# Computational redesign of a minibinder against a phage tail terminator

## The starting interface

The target was the tail terminator from a member of the Coriobacteriia, possibly one domain of it; proteins of this family cap the end of a phage tail tube.

Target sequence: MVTFKEARDELYRRMAKVAEGFADLYPGVQAPKVYDGFPTSEPPFYIAVDSIVDTATMGGRAVPGAGKLDFTIHVLCFARHSDQATASATLLAYVDAVFNAVMADQRLAMSVDNSFPSIEAAGASGDSSKYHMAAASVGVQCSVFAKCPQKFREVMQ

The starting design was a 63-residue minibinder.

Starting binder sequence: MMRMPFSEENIDENRRRLRALLEALEEALEESGDSPELRELIRQVRSVLRINRAFRRVIERNR

Predicted structure:
């Protein structure tokens, strides 16, 4: 019924689409590179959708083989620039983009019942370096009533 | 939301302290049972560690 992969991949697909149209959505702001998972190279401007979900729990009115599933998809937004104000403004645009991508359809193409973005953490490098970095981690908290698929039960017999 | 400044001088020590804090919080959660407050703090600490990792790779490459 639910796979973590379906929800995560939908969010990734949206961020990739946002980056393709970024100039129209955020005029004058450097478009990010979008990564599927933690970046293997580190360009100065990126959004990375984590390949693993976090904090998966089952709760609510659980019956055998079904229950409310809560989990979080993490999105890292990162900007590096020689100008601090540029790094900060670019980062805020990337956080906006993640929030808007979620708010456009909080069911993530019917992969979950609901999702909510929130900023989990933010950070910046100090002024002691030649360049400035700003980053934020956005958590997309998902909930869905999950039931074991019939096909899974058939395979196990 | 958790905010933390990073620098070349403190990036490794901050990582060690955050990892120790995370371990203590996870132990506290297991002892107390389900606590929404502890789970949220754990998520925030993990998110700061993700940011720390991103900054550390840039700092190390440019030393």
């Amino acid at each position: 019924m639910v796979t973590f992969k379906e929800a995560r991949d939908e969010l990734y697909r949206r961020m990739a689409k946002v980056a393709e149209g970024f100039a129209d959505l955020y005029p004058g702001v450097q478009a990010p590179k979008v990564y599927d998972g933690f970046p293997t190279s580190e360009p100065p401007f990126y959004i990375a959708v984590d390949s693993i979900v976090d904090t998966a729990t089952m709760g609510g009115r659980a019956v055998p083989g079904a229950g409310k599933l809560d989990f979080t998809i993490h999105v890292l937004c990162f900007a590096r620039h020689s100008d601090q104000a540029t790094a900060s403004a670019t980062l805020l645009a990337y956080v906006d983009a993640v929030f808007n991508a979620v708010m456009a359809d909080q069911r993530l193409a019917m992969s979950v019942d609901n999702s909510f973005p929130s900023i989990e953490a933010a950070g910046a490098s100090g002024d002691s370096s030649k360049y400035h970095m700003a980053a934020a981690s956005v958590g997309v908290q998902c909930s869905v009533f999950a039931k074991c698929p019939q096909k899974f039960r058939e395979v196990m017999q | 939301m958790m905010r933390m400044p990073f620098s070349e001088e403190n990036i490794d020590e901050n990582r060690r302290r955050l990892r120790a804090l995370l371990e203590a919080l996870e132990e506290a959660l297991e002892e107390s049972g389900d606590s929404p407050e502890l789970r949220e703090l754990i998520r925030q600490v993990r998110s700061v560690l993700r940011i720390n990792r991103a900054f550390r790779r840039v700092i190390e490459r440019n030393r």

Every structure and outcome below was computed with a structural model; the effects are plausible, but none has been measured.

The binder docked through two elements. Its strand 1 lay along a target strand, with the backbones of binder M2, M4 and F6 hydrogen-bonded to target E120, A122, A124 and G126. Its helix 2 crossed the neighboring sheet. There, binder I51 and F55 covered a hydrophobic surface that included target F78, A122, M133 and A135, while binder arginines faced acidic target residues: R46 and R50 near D54, and R57 and R61 near E42.

Each candidate carried two mutations and was compared with the template, the best design at that point.

## Strand 1 and the start of helix 2

The first candidate combined P to G at position 5 with F to L at position 55. Binder P5, in strand 1, made only light contact with target A124, whereas F55, on helix 2, sat against target F78, G123, A124, M133, A134 and A135. Predicted affinity fell sharply, and the template was kept. The model could not place this candidate reliably, so its new contacts cannot be read. Leucine lacks the aromatic ring and may have filled the pocket less well, but the glycine could also have contributed.

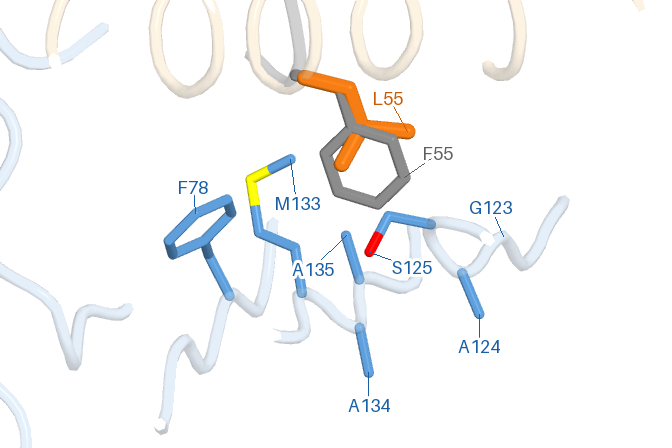
F to L at position 55, laid onto the earlier pose, with the old side chain in gray, the new one in orange and target residues including F78, M133 and A135 in blue. Dashes in these pictures mark polar contacts in a single prediction; the text follows the consensus of the predictions, so the two can differ.

The second candidate carried M to I at position 2 and Q to E at position 44. Binder M2 paired through its backbone with target E120 and A122; Q44, on helix 2, lightly touched target E120 and A121. The pair was predicted to be beneficial and became the template. I2 kept both backbone hydrogen bonds, and E44 lay closer against E120. Since two acids gain nothing from each other's charge, the likelier help was isoleucine's branched side chain, which suits a strand, though the mutations were not separated.

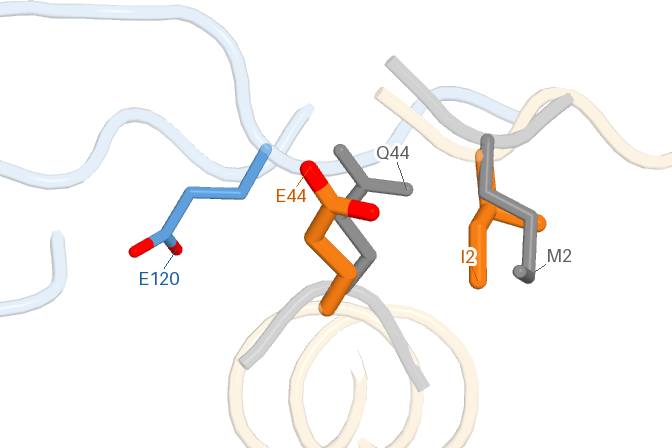
M to I at position 2 and Q to E at position 44, with target E120.

## Helix 2 over the target strand

Next came D to E at position 12 with S to G at position 47. Binder D12, on helix 1, had no lasting contact with the target. S47, on helix 2, hydrogen-bonded to target E120 and S137. The change was predicted to be neutral, and the template stayed. G47 retained only slight contact with E120, A121 and S137, while binder R50 formed a salt bridge with target D54, which may have offset the lost hydrogen bonds.

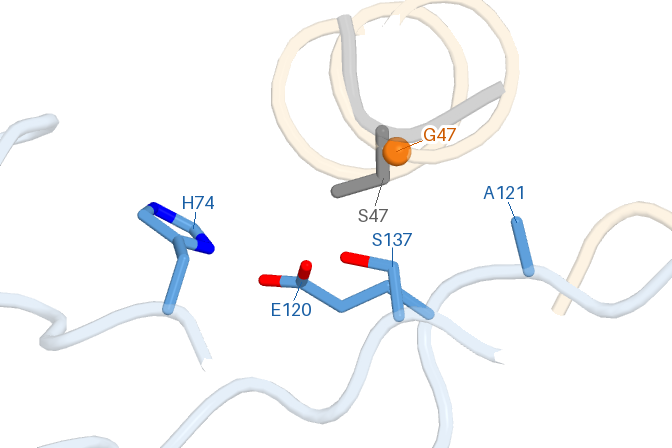
S to G at position 47, with target H74, E120, A121 and S137.

Another candidate paired R to H at position 43 with I to M at position 51, both on helix 2. Binder R43 lay against target T72 and H74, and I51 against target A121, A122, A135 and A136. A large predicted loss followed, and the template was retained. No reliable placement was obtained, so the contacts do not explain the result. A less suitable fit of flexible methionine against the small alanines is possible, as is an effect of losing the arginine.

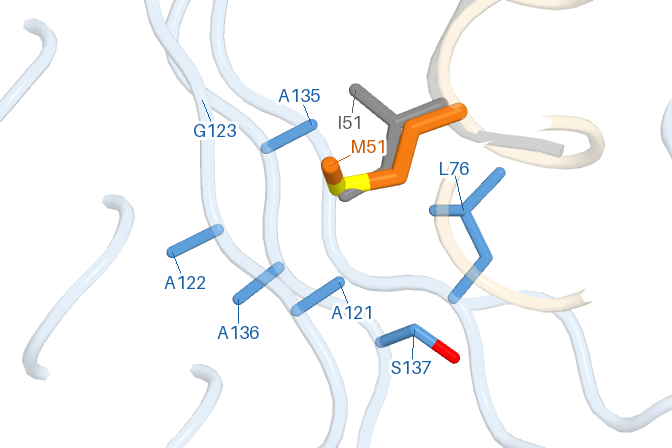
I to M at position 51, with target residues including A121, A122, A135 and A136.

S to G at position 47 was then tried again, this time with P to N at position 5. The contacts at stake were the hydrogen bonds from binder S47 to target E120 and S137, and the light touch of P5 on target A124. Predicted affinity rose, and this candidate became the template. N5 still touched A124 only lightly, but the backbone of neighboring F6 now hydrogen-bonded to target S125, and F55 also reached S125. Asparagine restores the backbone NH that proline lacks, which may have eased the strand into place; the glycine's share remains unknown.

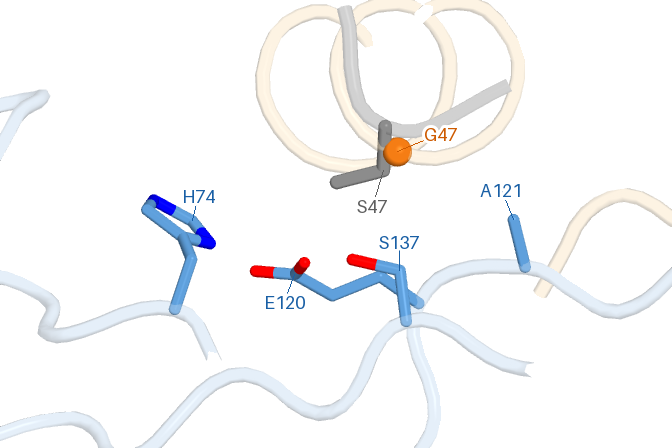
S to G at position 47 in the candidate with N at position 5, with target H74, E120, A121 and S137.

## The hydrophobic pocket and the E42 loop

Two helix 2 mutations followed: F to V at position 55 and R to I at position 57. Binder F55 filled the pocket formed by target F78, G123, A124, S125, M133, A134 and A135. R57 made a salt bridge with target E42, hydrogen-bonded to the backbone of P39 and covered F38. The pair was predicted to be deleterious, and the template was unchanged. V55 kept only M133, and I57 only F38. Valine's smaller size and isoleucine's lack of charge are both plausible causes.

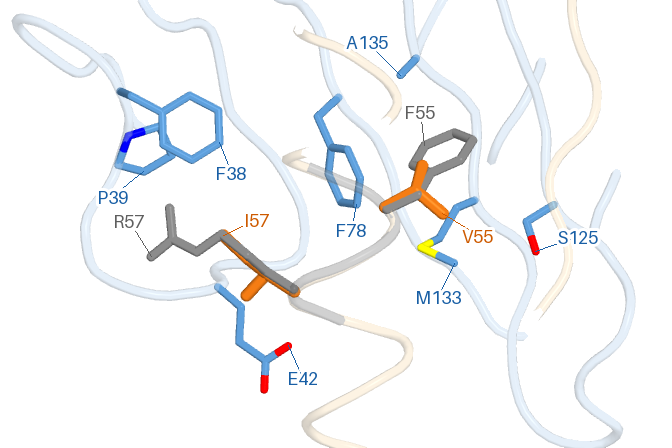
F to V at position 55 and R to I at position 57, with target residues including F38, E42, F78 and M133.

The next candidate changed F to W at position 55 and V to M at position 58. F55 occupied the same pocket, and binder V58, one residue farther along the helix than R57, touched target R80, Y131 and M133. Predicted affinity dropped steeply, leaving the template in place. W55 touched only S125 and M133, while M58 reached F78, R80 and M133. The bulkier tryptophan probably did not fit where phenylalanine had, although M58 may have added to the loss.

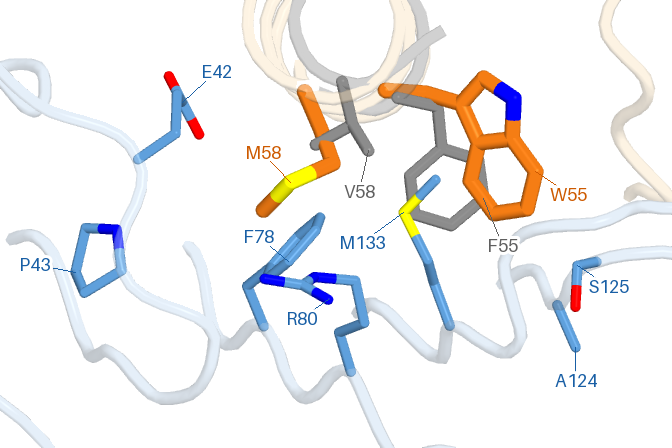
F to W at position 55 and V to M at position 58, with target residues including F78, R80, S125 and M133.

## The chain start, strand 1 and position 54

M to Y at position 1 was combined with A to E at position 54. Binder M1, in the leading loop, lay against target I119, E120 and A121; A54, on helix 2, touched target F78. The model predicted essentially no change, and the template was kept. Y1 added contact with A122, and E54 hydrogen-bonded to target Y46 while touching L76 and F78. Binder R53 and R57 both lost contact with target F38, which may have canceled those additions.

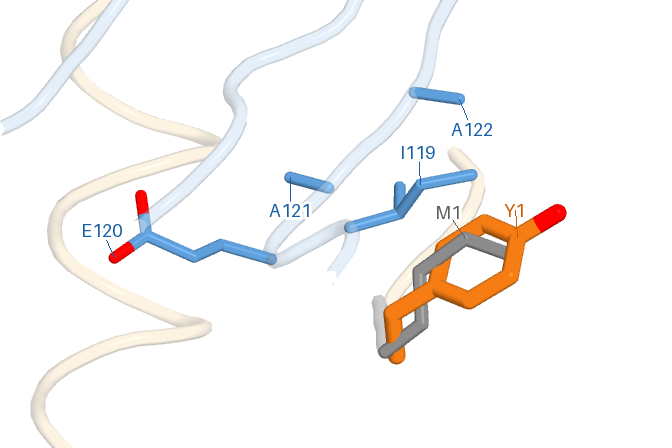
M to Y at position 1, with target I119, E120, A121 and A122.

One candidate altered two phenylalanines, with F to Y at position 6 and F to S at position 55. In the template, the backbone of binder F6 hydrogen-bonded to target A124 and S125, and F55 filled its pocket around target F78 and M133. A large fall in predicted affinity resulted, and the template stood. Y6 now touched G123, A124, S125 and M133, but S55 reached only M133. Serine, small and polar, probably left the hydrophobic pocket poorly filled.

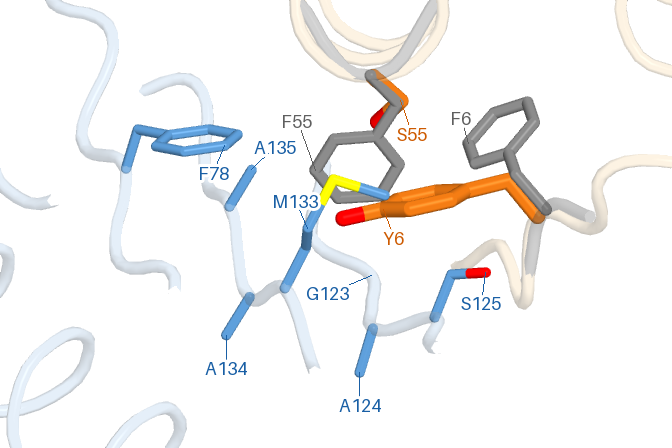
F to Y at position 6 and F to S at position 55, with target residues including F78, G123, A124 and M133.

The following mutations were A to D at position 54 and R to K at position 57. Binder A54 touched target F78; R57 held target E42 by a salt bridge, hydrogen-bonded to the backbone of P39 and covered F38. This combination was predicted to be strongly deleterious and was not carried forward. D54 hydrogen-bonded to target Y46 and touched L76 but not F78, and K57 touched only E42. Lysine keeps the positive charge but has fewer hydrogen-bonding groups than arginine, a likely part of the loss.

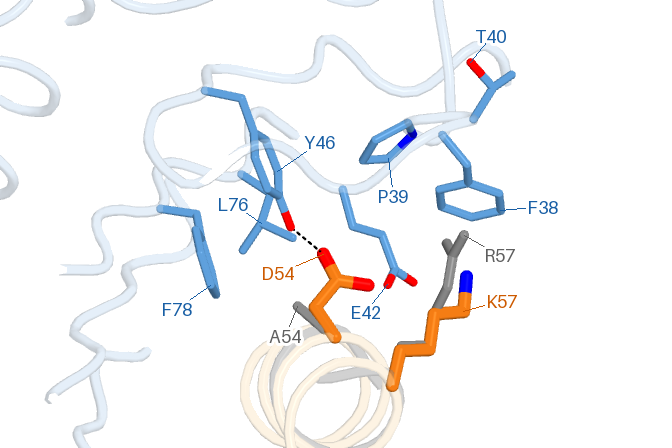
A to D at position 54 and R to K at position 57, with target residues including F38, P39, E42, Y46 and F78.

## The far end of helix 2

Near the end of helix 2, V to S at position 58 was joined by I to Y at position 59. Binder V58 touched target R80, Y131 and M133, and I59 touched M133. The result was a predicted gain, and the candidate became the template. S58 hydrogen-bonded to target E42 and R80, its backbone hydrogen-bonded to Y131, and Y59 stayed against M133. In strand 1, the N5 side chain now hydrogen-bonded to the backbone of target A124. A small polar residue probably suited the charged surroundings of position 58 better than valine, though the tyrosine may also have helped.

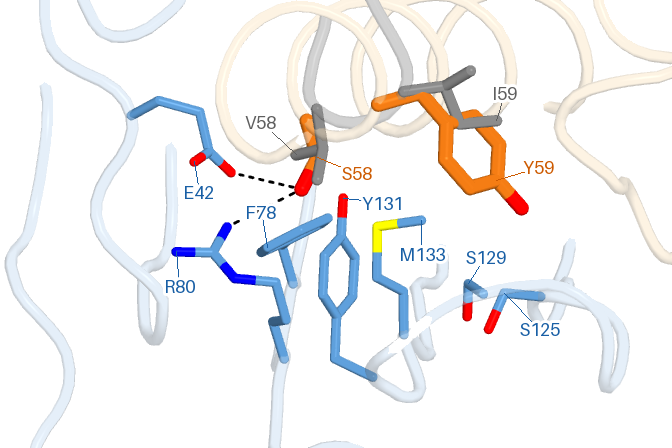
V to S at position 58 and I to Y at position 59, with target residues including E42, R80, Y131 and M133.

Two arginines on helix 2 were replaced next, R to H at position 46 and R to L at position 57. Binder R46 made a salt bridge with target D54. R57 lay against target F38 and E42 and hydrogen-bonded to the backbone of P39 and S41. Predicted affinity declined, and the template was retained. H46 had no lasting contact, and L57 touched only E42. Losing arginine's positive charge beside acidic residues is the probable reason, with the two sites' shares unresolved.

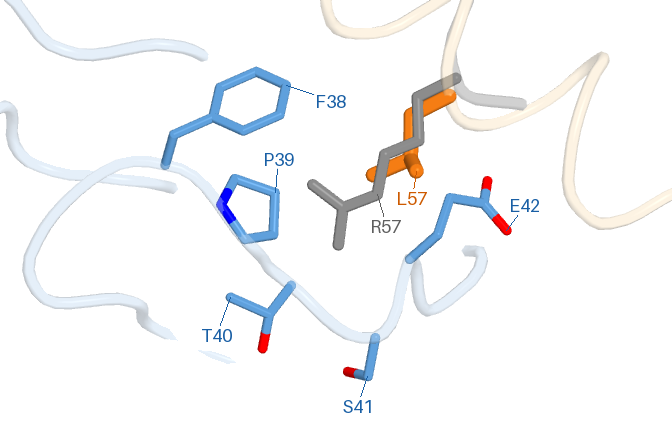
R to L at position 57, with target F38, P39, T40, S41 and E42.

## The strand edge and the polar rim

I to V at position 2 was tested with R to H at position 53. The backbone of binder I2 paired with target E120 and A122, and R53, on helix 2, lay against target F38. The model predicted a loss, so the template did not change. V2 had no lasting contact, and neighboring M1 also left the target, whereas H53 still touched F38. The lost strand pairing probably mattered, but valine's chemistry does not clearly explain why it was lost.

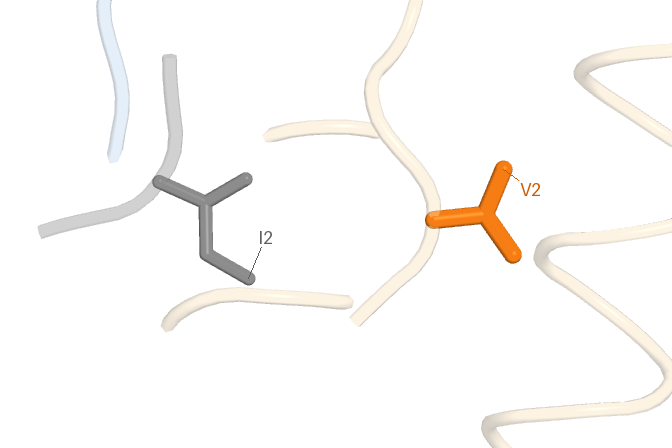
I to V at position 2, with the old binder laid onto the new pose; no target residue is close enough to be drawn.

In another candidate, R to L at position 43 accompanied Y to L at position 59. Binder R43 touched target T72 and hydrogen-bonded to Q141, while Y59 rested on target M133. The predicted effect was a large loss, and the template remained. L43 moved against target D54, and L59 still touched M133. Leucine's side chain cannot hydrogen-bond to Q141 and is poorly suited to an acidic neighbor, but the loss of tyrosine's aromatic ring may also have counted.

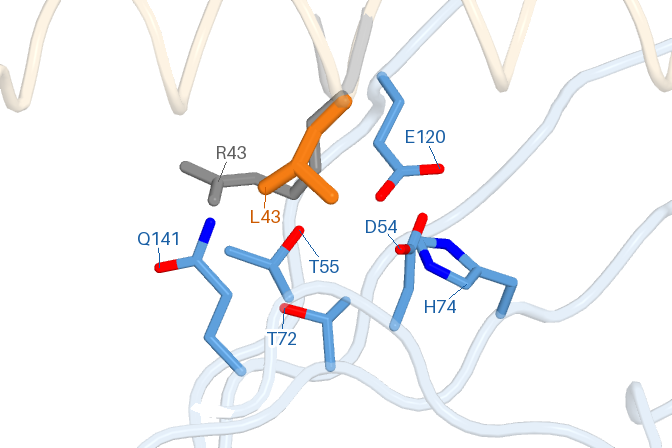
R to L at position 43, with target residues including D54, T72, H74 and Q141.

## Return to the pocket and the E42 loop

E to A at position 44 came together with F to W at position 55. Binder E44 lay against target E120, and F55 filled the pocket from target F78 to A135. The pair was predicted to be highly unfavorable, and the template was kept. A44 made only slight contact with E120 and A121. W55 kept most of the pocket but lost S125 and A134. Tryptophan's extra bulk may again have fitted poorly, though the remaining contacts do not fully account for so large a drop.

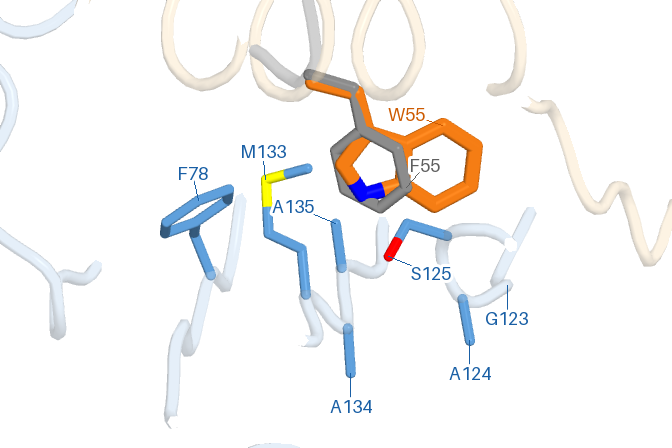
F to W at position 55 in the candidate with A at position 44, with target residues including F78, S125, M133 and A134.

The last candidate carried R to K at position 57 and Y to R at position 59. Binder R57 touched target F38 and E42 and hydrogen-bonded to the backbone of P39 and S41; Y59 lay on target M133. Predicted affinity again fell by a large margin, and the template was unchanged. K57 still touched F38 and E42 but lost both backbone hydrogen bonds, while R59 left M133 for slight contact with D127 and Y131. Both replacing an aromatic ring with a charge and losing arginine's hydrogen bonds could have contributed.

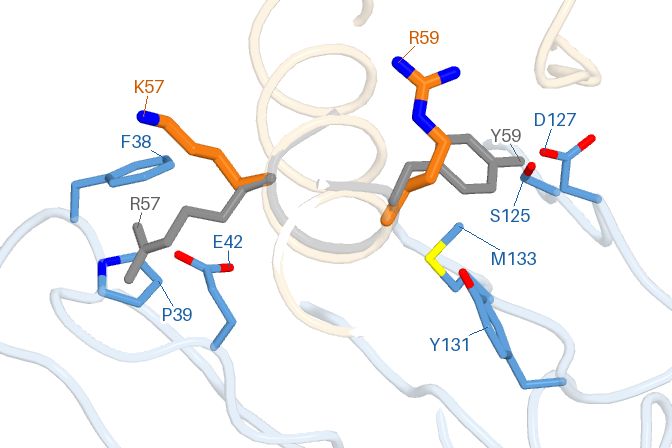
R to K at position 57 and Y to R at position 59, with target residues including F38, E42, Y131 and M133.

## The best design

The best design was therefore the template established by V to S at position 58 and I to Y at position 59. It also carried M to I at position 2, P to N at position 5, Q to E at position 44 and S to G at position 47. Its predicted gain over the starting design was large.

Best binder sequence: MIRMNFSEENIDENRRRLRALLEALEEALEESGDSPELRELIREVRGVLRINRAFRRSYERNR

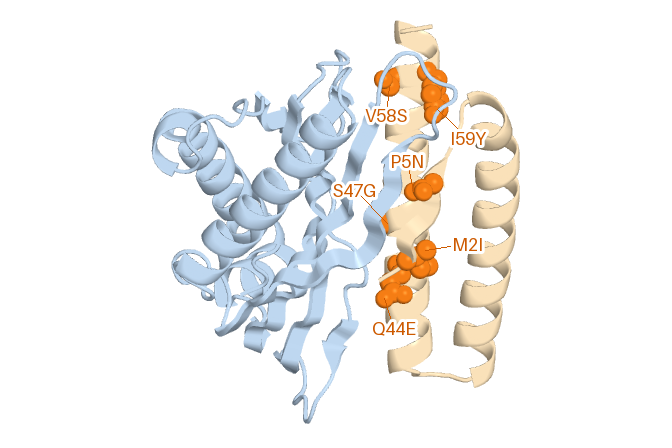
The whole final complex, with the target in pale blue, the binder in pale orange and the side chains that differ from the start as orange spheres.

## What this target wants from a binder

The predictions favored a binder that joins strand pairing to a helix with a hydrophobic center and a polar rim. Along strand 1, the backbone should pair with target E120, A122, A124 and G126. Isoleucine at position 2 and asparagine at position 5 were both part of predicted gains, and asparagine could also hydrogen-bond to the backbone of A124.

At the center of helix 2, position 55 called for phenylalanine against target F78, M133 and the nearby alanines. Leucine, valine, serine and tryptophan all accompanied predicted losses, so both smaller side chains and a larger one are best avoided, although none was tested alone. Isoleucine at position 51 suited the alanine surface, and its only tested replacement, methionine, came with a loss.

Around this center, arginine was favored at position 57, where it could meet target E42 and the loop backbone at P39 and S41. Isoleucine, leucine and lysine all appeared in losing pairs, so positive charge alone may not be enough. Arginine also looked worth keeping at position 43, near T72 and Q141, and at position 46, near D54.

Toward the helix end, the predictions favored serine at position 58, among E42, R80 and Y131, and tyrosine at position 59, against M133. Position 54 was less clear: glutamate appeared in a neutral pair and aspartate in a losing one. Glycine at position 47 was tolerated. Because mutations were always made in pairs, these preferences are best treated as hypotheses to test one at a time.